The target is a tyrosine phosphatase family protein from Actinomycetota, and the binder is a small protein of 93 residues.

Target sequence: MSAIKVPAHAWIVPGSLAIAERPGGGGRSHRVARRNAEMAWWHEQGVRTIVSAMRSHHALTEYARLGYGTRWFPLKDAVQARGEIPQLADEVAQLIACEPGAVLVHCDRVSEWLAAIDAAIRLRLGLAADVGAAFEQAGADGMPVGDLARELLDPWSVLPPAA
Starting binder sequence: EVEVEDFVKDGKLDLTAEQIKELFEEDEVDADVTISVTYDSESGIVKVVYKDKKGEFVSTGTDPFDVFNKVIDHSSIGDALENIAEVVDELMQ

A model of the two together, with the target as the first chain:
Amino acid sequence: MSAIKVPAHAWIVPGSLAIAERPGGGGRSHRVARRNAEMAWWHEQGVRTIVSAMRSHHALTEYARLGYGTRWFPLKDAVQARGEIPQLADEVAQLIACEPGAVLVHCDRVSEWLAAIDAAIRLRLGLAADVGAAFEQAGADGMPVGDLARELLDPWSVLPPAA
Amino acid sequence: EVEVEDFVKDGKLDLTAEQIKELFEEDEVDADVTISVTYDSESGIVKVVYKDKKGEFVSTGTDPFDVFNKVIDHSSIGDALENIAEVVDELMQ
Repeated sequence: MSAIKVPAHAWIVPGSLAIAERPGGGGRSHRVARRNAEMAWWHEQGVRTIVSAMRSHHALTEYARLGYGTRWFPLKDAVQARGEIPQLADEVAQLIACEPGAVLVHCDRVSEWLAAIDAAIRLRLGLAADVGAAFEQAGADGMPVGDLARELLDPWSVLPPAA
Repeated sequence: EVEVEDFVKDGKLDLTAEQIKELFEEDEVDADVTISVTYDSESGIVKVVYKDKKGEFVSTGTDPFDVFNKVIDHSSIGDALENIAEVVDELMQ
């Protein structure tokens, strides 16, 4: 039928947790046909739950229609995001531990917002020893790490629970 | 080449079904569908009126995405409405 273009992504935990821009492209570059193709590809990769940080919830309606589990943590501004991102990271940790299939986390586009989410998740999962290491790993995933990403994240709010 | 911003005048945006089809490449838009948006950068108020053959739905608030999210839930043109919300949010900044 057609060749599937592999969407730009990174795996925080191989086979279990991916981070990417919005399926179908971000902002005004978004296309329904591209979204459908990328969603089919994510399903083939084992994704069964999608976590969105977009301010719009429209994509979640479409994900649910396709049978995905959905979670929504809209990020509006830096002050609100410092409270919301730790909740997103907690939910991702729960999903990985408790739900079958892989989890996809996305924003509208690759941005410092997504970098902060990547770093927060790594801290929450114990994959990074401190915030510096978490952002270094997010940078290695291809995320733009700068002053905004560091402002968006409260590292004390995302620490993993004691072993 | 034709963009949503080209239809904005004095804090108002009115789109017919034909304009929605053209702007967003939506093939399946009911001819009775219209969208009317008014926004005021000073007060921060956004109002959306969505009409189709079933009737009218109105949403008002201060966050464009909160306002449009409610309209999306009552419509068949969610992709178009999401795009318009992004435009309105940018214009109100």

Structures and binding outcomes alike are model predictions here, so an experiment could tell a different story.

Is glutamine in place of Ile72 an upgrade over the starting design for binding? Ile72 sits on the binder's second helix, where its greasy side chain rests against the target's His58. No, it's a predicted downgrade, and the starting design stays the best so far. Gln72 still touches His58 and even adds a hydrogen bond to its backbone, while the binder's Glu86 picks up a salt bridge with the target's Arg109. The contacts alone don't explain the loss; perhaps a polar side chain is less at home in this spot than a greasy one.

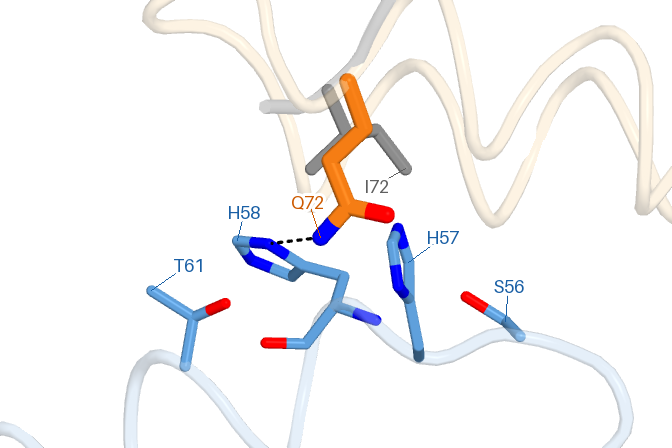
Isoleucine (gray) and glutamine (orange) at binder position 72, with the target's Ser56, His57, His58 and Thr61 in blue. The close-ups each come from a single predicted structure, whose polar contacts are dashed; the description keeps to bonds found in a majority of the models.

If isoleucine replaced Glu5 and aspartate replaced Glu90, would binding to the target suffer? Glu5 lies in a loop near the start of the binder and Glu90 near the end of its third helix, yet both form salt bridges with the same target residue, Arg28. Yes, binding is expected to suffer. Ile5 has no steady contact with the target, and Asp90 only grazes Arg28. The likely reason is weaker charge pairing with Arg28, since isoleucine carries no charge and aspartate is shorter than glutamate. The two changes come together, so their shares of the loss can't be separated.

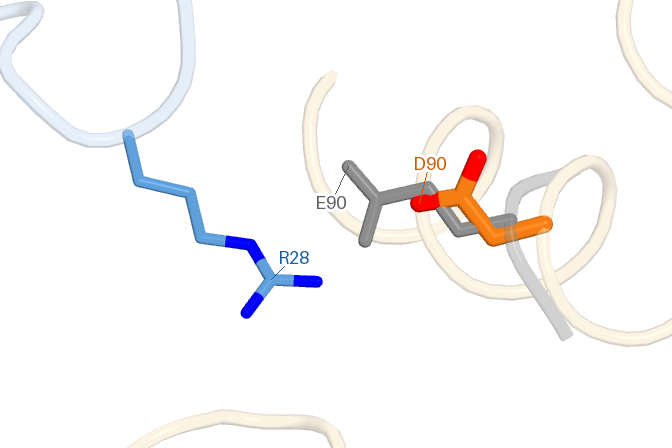
Aspartate in place of Glu90, drawn with the target's Arg28.

What does isoleucine in place of Asn69 do to binding? Asn69, on the second helix, is busy: its side chain hydrogen-bonds to the backbone of the target's Arg55 and His57, its own backbone makes another hydrogen bond to His57, and it lies against His57 as well. The change is predicted to weaken binding severely. The model no longer settles on a reliable placement for the binder, so there are no new contacts to read. Isoleucine is about as bulky as asparagine but can't form side-chain hydrogen bonds, which probably matters here.

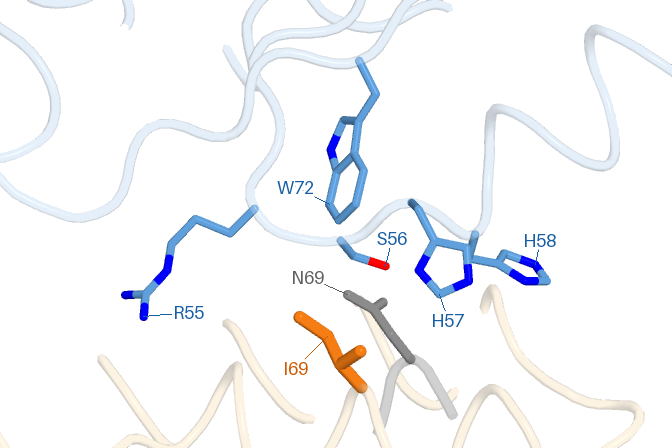
Isoleucine in place of Asn69, with the target's Arg55, Ser56, His57, His58 and Trp72.

Is tyrosine in place of Glu82 an upgrade over the best design so far, which is still the starting one? Glu82, on the third helix, forms a salt bridge with the target's Arg22, hydrogen-bonds to Ser56, and touches Ser56 and His58. No, the prediction is a downgrade. Tyr82 covers more of the target, reaching Met54, Ser56, His58 and Asp108, but the salt bridge and the hydrogen bond are gone. Nearby, Asn69 gives up its hydrogen bonds with His57 and makes one to Ser56 instead. Wider contact apparently doesn't make up for the lost charge and the disturbed neighbor.

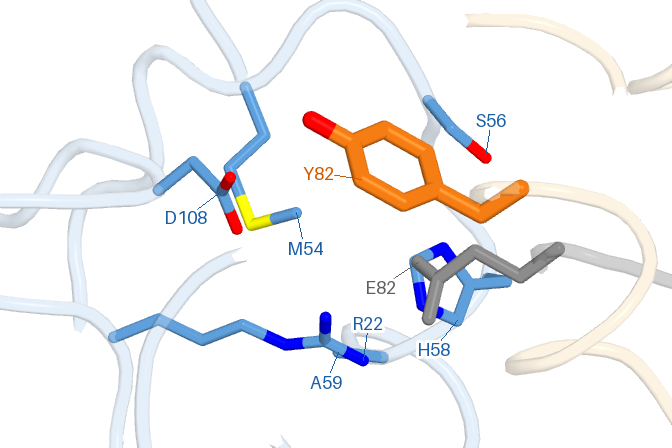
Tyrosine in place of Glu82, with the target's Arg22, Met54, Ser56, His58, Ala59 and Asp108.

If valine took the place of that same Glu82, would binding suffer? At stake again are the salt bridge with the target's Arg22 and the hydrogen bond to Ser56. Yes, binding is predicted to be weaker. Val82 still touches Ser56 and His58 but offers neither charge nor hydrogen bond. The binder's Asp79 now pairs with Arg22, yet Asn69 again loses its hydrogen bonds with His57, and Glu90 loses its salt bridge with Arg28. As with tyrosine, the missing negative charge is a reasonable suspect.

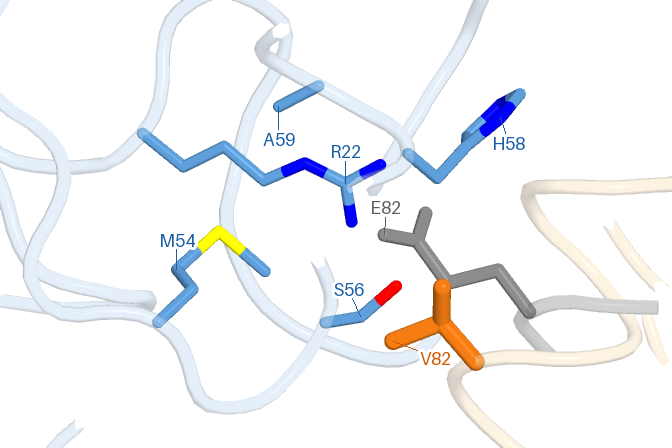
Valine in place of Glu82, with the target's Arg22, Met54, Ser56, His58 and Ala59.

What does asparagine in place of Glu86 do to binding? Glu86 is one turn further along the third helix, and its negative charge sits close to another negative charge, the target's Asp108. The change is predicted to strengthen binding, so it is carried forward and this becomes the best design so far. Asn86 rests against the target's Gly27. Around it, Asp79 gains contact with Val32, while Val87 and Glu90 now lie against Arg28. Removing a repulsion between like charges is the simplest explanation.

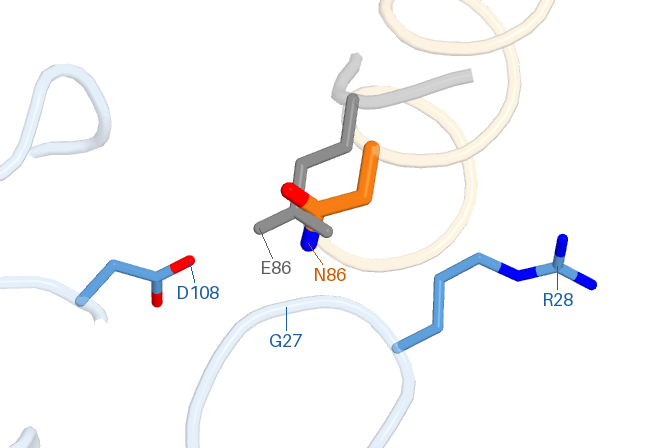
Asparagine in place of Glu86, with the target's Gly27, Arg28 and Asp108.

Is the pair of tyrosine in place of Phe24 and aspartate in place of Asn83 an upgrade over the best design so far? Phe24, on the first helix, has no steady contact with the target. Asn83, on the third helix, only brushes Arg28. Yes, it's a predicted upgrade, and both changes are kept. Asp83 forms a salt bridge with Arg28 and lies against it, while Glu90 lets go of that same arginine. Tyr24 still has no steady contact. The new charge pairing is a plausible source of the gain, but the changes arrive together, so neither can claim it alone.

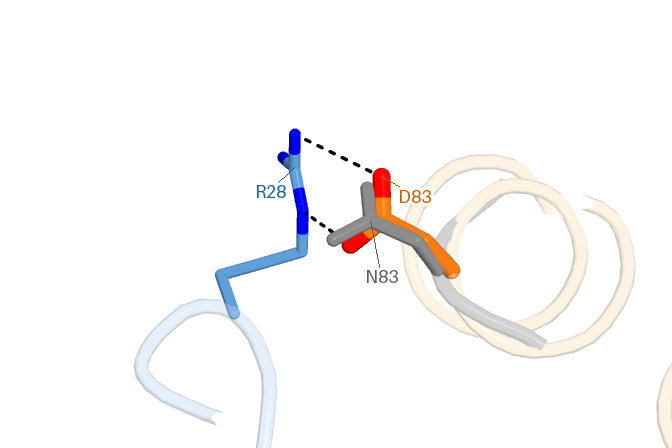
Aspartate in place of Asn83, with the target's Arg28.

If serine replaced Asn69, would binding to the target suffer? In the best design so far, Asn69 keeps its hydrogen bonds with the target's Arg55 and His57, and it touches both Ser56 and His57. Yes, binding is predicted to suffer badly, with no dependable placement of the binder left to examine. Serine is polar, as asparagine is, but it is smaller. It probably can't span the same set of partners.

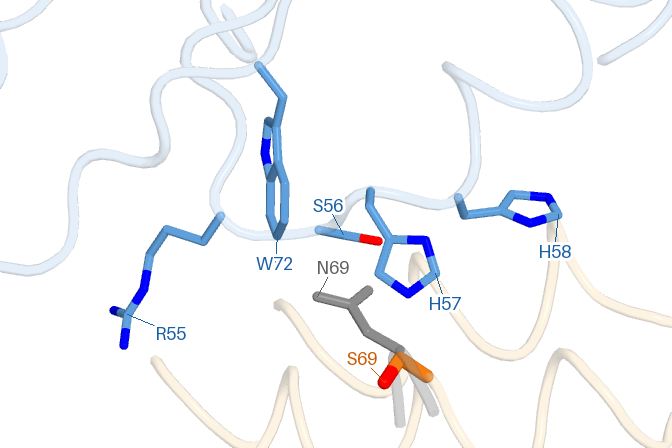
Serine in place of Asn69, with the target's Arg55, Ser56, His57, His58 and Trp72.

What do tyrosine in place of Asp66 and lysine in place of Glu82 do to binding? Asp66, on the second helix, forms a salt bridge with the target's Lys76. Glu82 holds Arg22 through another and also hydrogen-bonds to Ser56. Together the changes are predicted to weaken binding greatly, and the model loses a trustworthy pose. One change removes a negative charge and the other reverses one, both facing positively charged target residues, which likely hurts. How much each contributes is unknown.

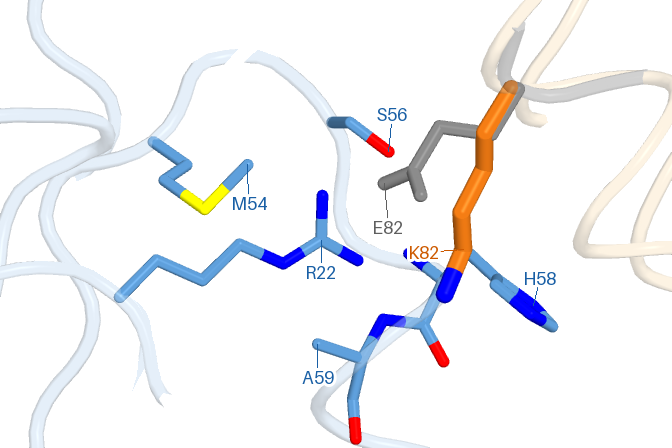
Lysine in place of Glu82, laid onto the earlier design's pose, with the target's Arg22, Met54, Ser56, His58 and Ala59.

Is glutamate in place of Asp83 an upgrade over the best design so far? Asp83 holds the target's Arg28 with a salt bridge and close contact. No, it's a predicted downgrade. Glu83 has the same charge but makes no steady contact with the target. The extra length of glutamate seems to suit this position poorly, so charge alone is probably not enough.

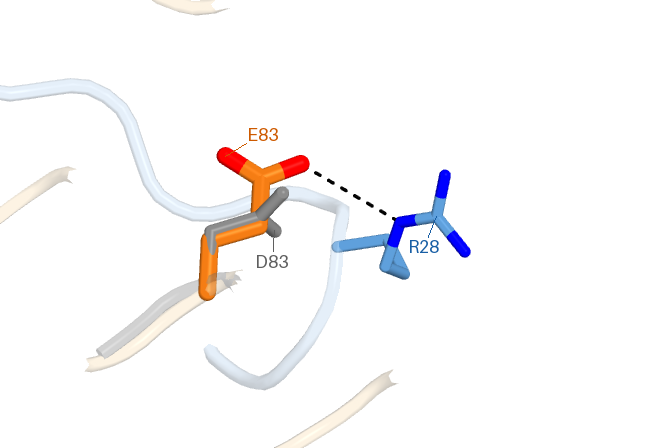
Glutamate in place of Asp83, with the target's Arg28.

If serine replaced Asn69 while tyrosine replaced Asp83, would binding suffer? Asn69 brings its hydrogen bonds with Arg55 and His57, and Asp83 its salt bridge with Arg28. Yes, binding is expected to be weaker, though the drop is smaller than for serine at 69 alone. Ser69 keeps just one hydrogen bond, to His57. Tyr83 lies against Arg28, Glu90 regains a salt bridge with that arginine, and Tyr24 now hydrogen-bonds to the backbone of the target's His30. Asp79, however, loses its close contact with His58. The thinner bonding at position 69 may explain much of the loss, but the pair doesn't prove it.

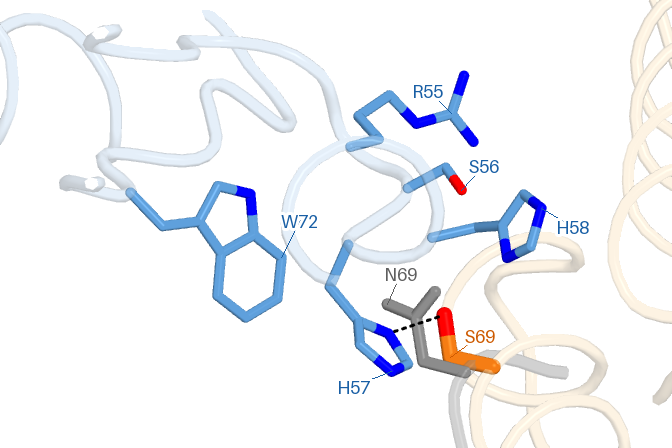
Serine in place of Asn69, with the target's Arg55, Ser56, His57, His58 and Trp72.

What does glutamate in place of Asp79 do to binding? Asp79, at the start of the third helix, forms a salt bridge with the target's Arg35, hydrogen-bonds to His58 through both side chain and backbone, and touches Val32 and His58. The change is predicted to weaken binding. Glu79 keeps most of this but loses the backbone hydrogen bond, and its charge comes close to the target's Glu62. Its longer side chain may bring that unwelcome neighbor within range.

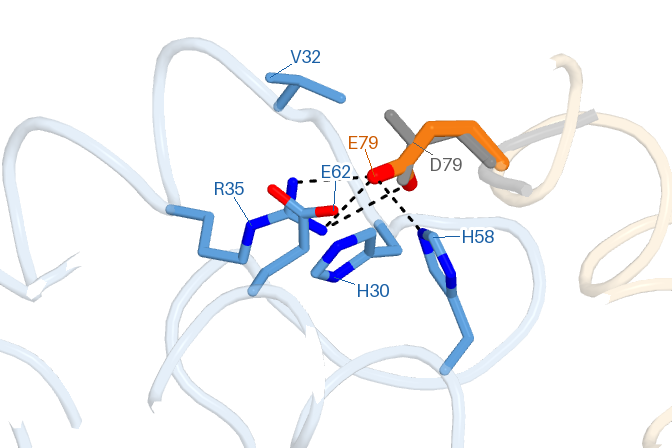
Glutamate in place of Asp79, with the target's His30, Val32, Arg35, His58 and Glu62.

Is glutamate in place of Asp83, joined by isoleucine in place of Glu90, an upgrade over the best design so far? Asp83 pairs with the target's Arg28, and Glu90 touches that arginine only lightly. No, it's a large predicted downgrade. Glu83 makes faint contact with Arg28 and His30, and Ile90 makes no steady contact. Glutamate at 83 already lowers predicted binding by itself, and less steeply, so losing the charge at 90 may add to the damage.

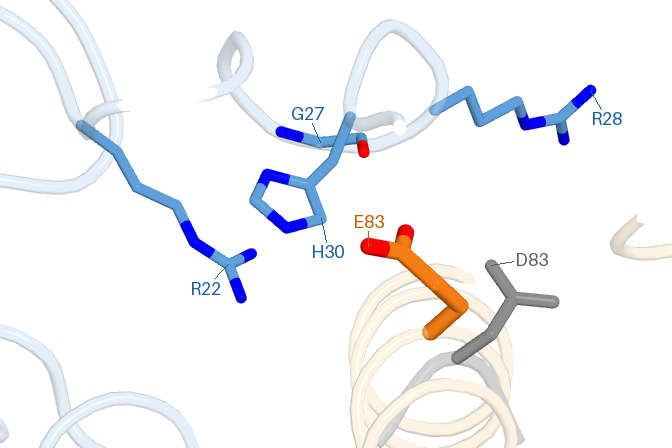
Glutamate in place of Asp83, with the target's Arg22, Gly27, Arg28 and His30.

If aspartate replaced Val87 and tyrosine replaced Asp89, would binding to the target suffer? Both sit on the third helix: Val87 lies against the target's Arg28, and Asp89 forms a salt bridge with Arg55. Yes, a severe loss is predicted, and the binder has no reliable placement. Tyrosine can't replace the charge that pairs with Arg55, which may be part of the trouble. What aspartate at 87 contributes can't be told from this pair.

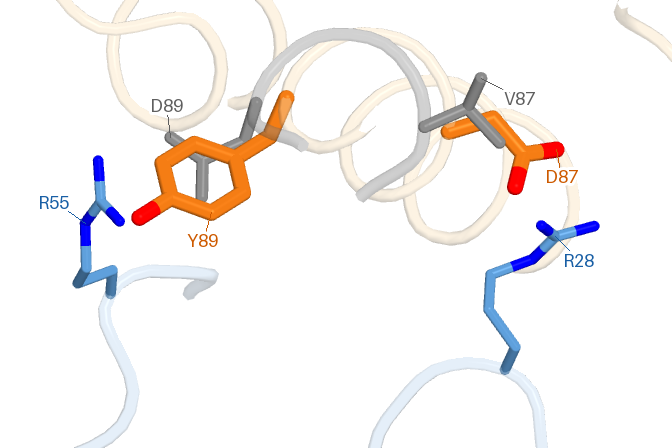
Aspartate in place of Val87 and tyrosine in place of Asp89, laid onto the earlier design's pose, with the target's Arg28 and Arg55.

What does glutamine in place of Asn69 do to binding? The hydrogen bonds to the target's Arg55 and His57 are again in question, this time with a side chain that ends in the same amide group. Binding is predicted to weaken drastically, and the model finds no convincing pose. Glutamine is one carbon longer than asparagine, so the site appears to be strict about length as well as polarity.

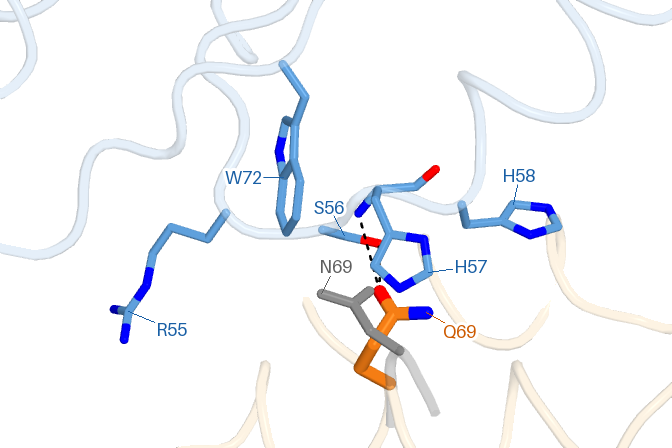
Glutamine in place of Asn69, with the target's Arg55, Ser56, His57, His58 and Trp72.

Is leucine in place of Asp79 an upgrade over the best design so far? Asp79 supplies the salt bridge with the target's Arg35 and the hydrogen bonds to His58. No, it's a steep predicted downgrade, with the binder's placement no longer dependable. Leucine is similar in size but has no charge to offer Arg35, a likely reason for the fall.

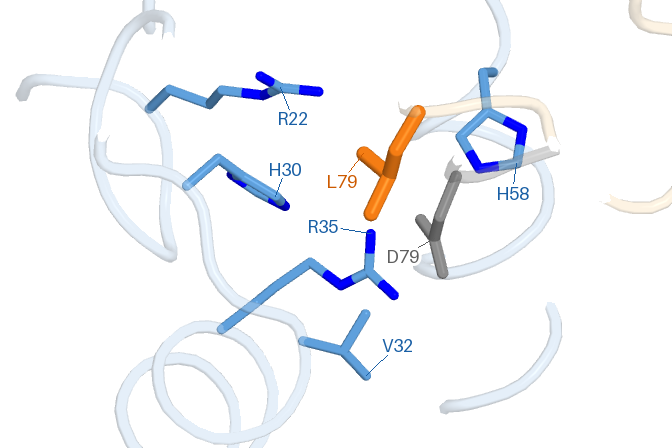
Leucine in place of Asp79, with the target's Arg22, His30, Val32, Arg35 and His58.

If tryptophan took the place of Asp79, would binding suffer? The same salt bridge and hydrogen bonds are at risk, now from a large aromatic side chain. Yes, binding is predicted to be far weaker. Trp79 still touches Val32, and its backbone still hydrogen-bonds to His58, but the salt bridge with Arg35 is gone. Asp73 also loses its hydrogen bond to His57, and Val87 its contact with Arg28. As with leucine, the missing charge is a probable cause, and the added bulk may unsettle the neighbors.

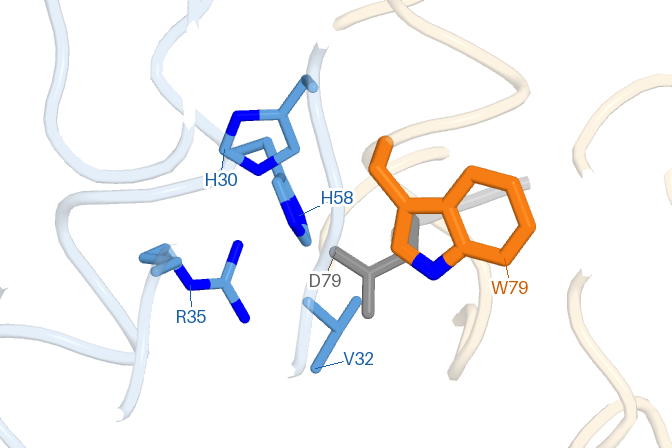
Tryptophan in place of Asp79, with the target's His30, Val32, Arg35 and His58.

What does phenylalanine in place of Asn86 do to binding? Asn86, the earlier replacement for glutamate, touches the target's Gly27 and Arg28 only lightly. The change is predicted to strengthen binding, and it is carried forward. Phe86 lies against Gly27, Arg28 and Asp108. A larger, uncharged side chain probably fills this spot better than a small polar one.

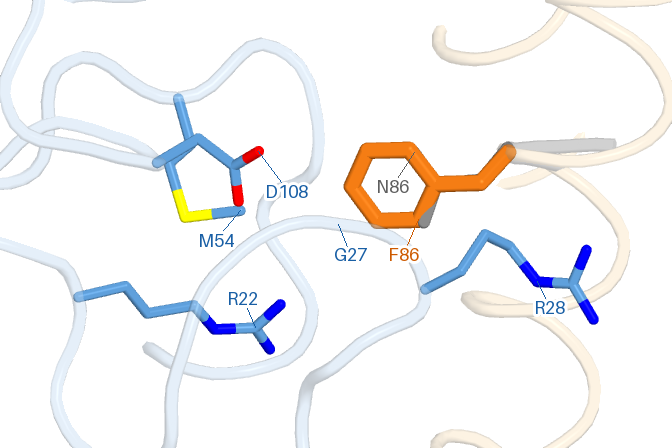
Phenylalanine in place of Asn86, with the target's Arg22, Gly27, Arg28, Met54 and Asp108.

This is the best design overall, predicted to bind far better than the starting one. It carries tyrosine at 24, aspartate at 83 and phenylalanine at 86.

Final binder sequence: EVEVEDFVKDGKLDLTAEQIKELYEEDEVDADVTISVTYDSESGIVKVVYKDKKGEFVSTGTDPFDVFNKVIDHSSIGDALEDIAFVVDELMQ

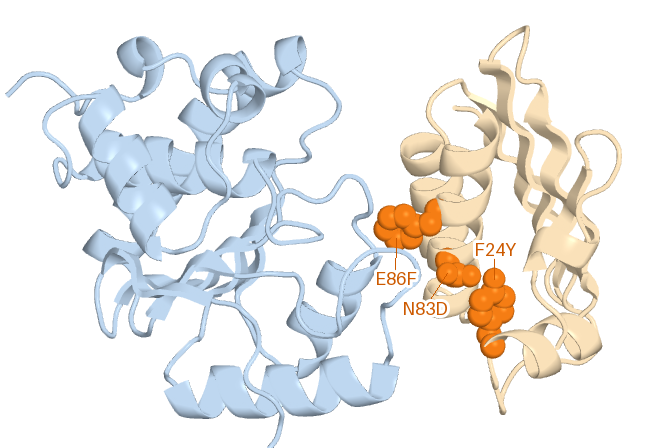
The whole final complex, with the target in pale blue, the binder in pale orange, and the side chains that differ from the start as orange spheres.

What does this target want from a binder? Its surface here is rich in positive charge, and the predictions favor acidic side chains placed to meet it. Asp79 answers Arg35 and Glu82 answers Arg22; no replacement tried at either position helps, and at 79 even glutamate is a step down. Asp83 answers Arg28, where the longer glutamate does worse, although aspartate's own gain arrived alongside tyrosine at 24. Asp66 and Asp89 pair with Lys76 and Arg55. They are probably worth keeping too, but they were changed only alongside other residues.

Position 69 wants asparagine. Isoleucine, serine and glutamine each cost a great deal in the predictions, so both polarity and length seem to count. Position 72 favors greasy isoleucine over glutamine. Position 86, close to the target's Asp108, favors a side chain without negative charge: asparagine improves on glutamate, and the broad, aromatic phenylalanine improves on asparagine.

The things to avoid follow from this: giving up an acid that faces an arginine, placing a negative charge beside Asp108 or Glu62, and trading a well-placed hydrogen bond for mere bulk.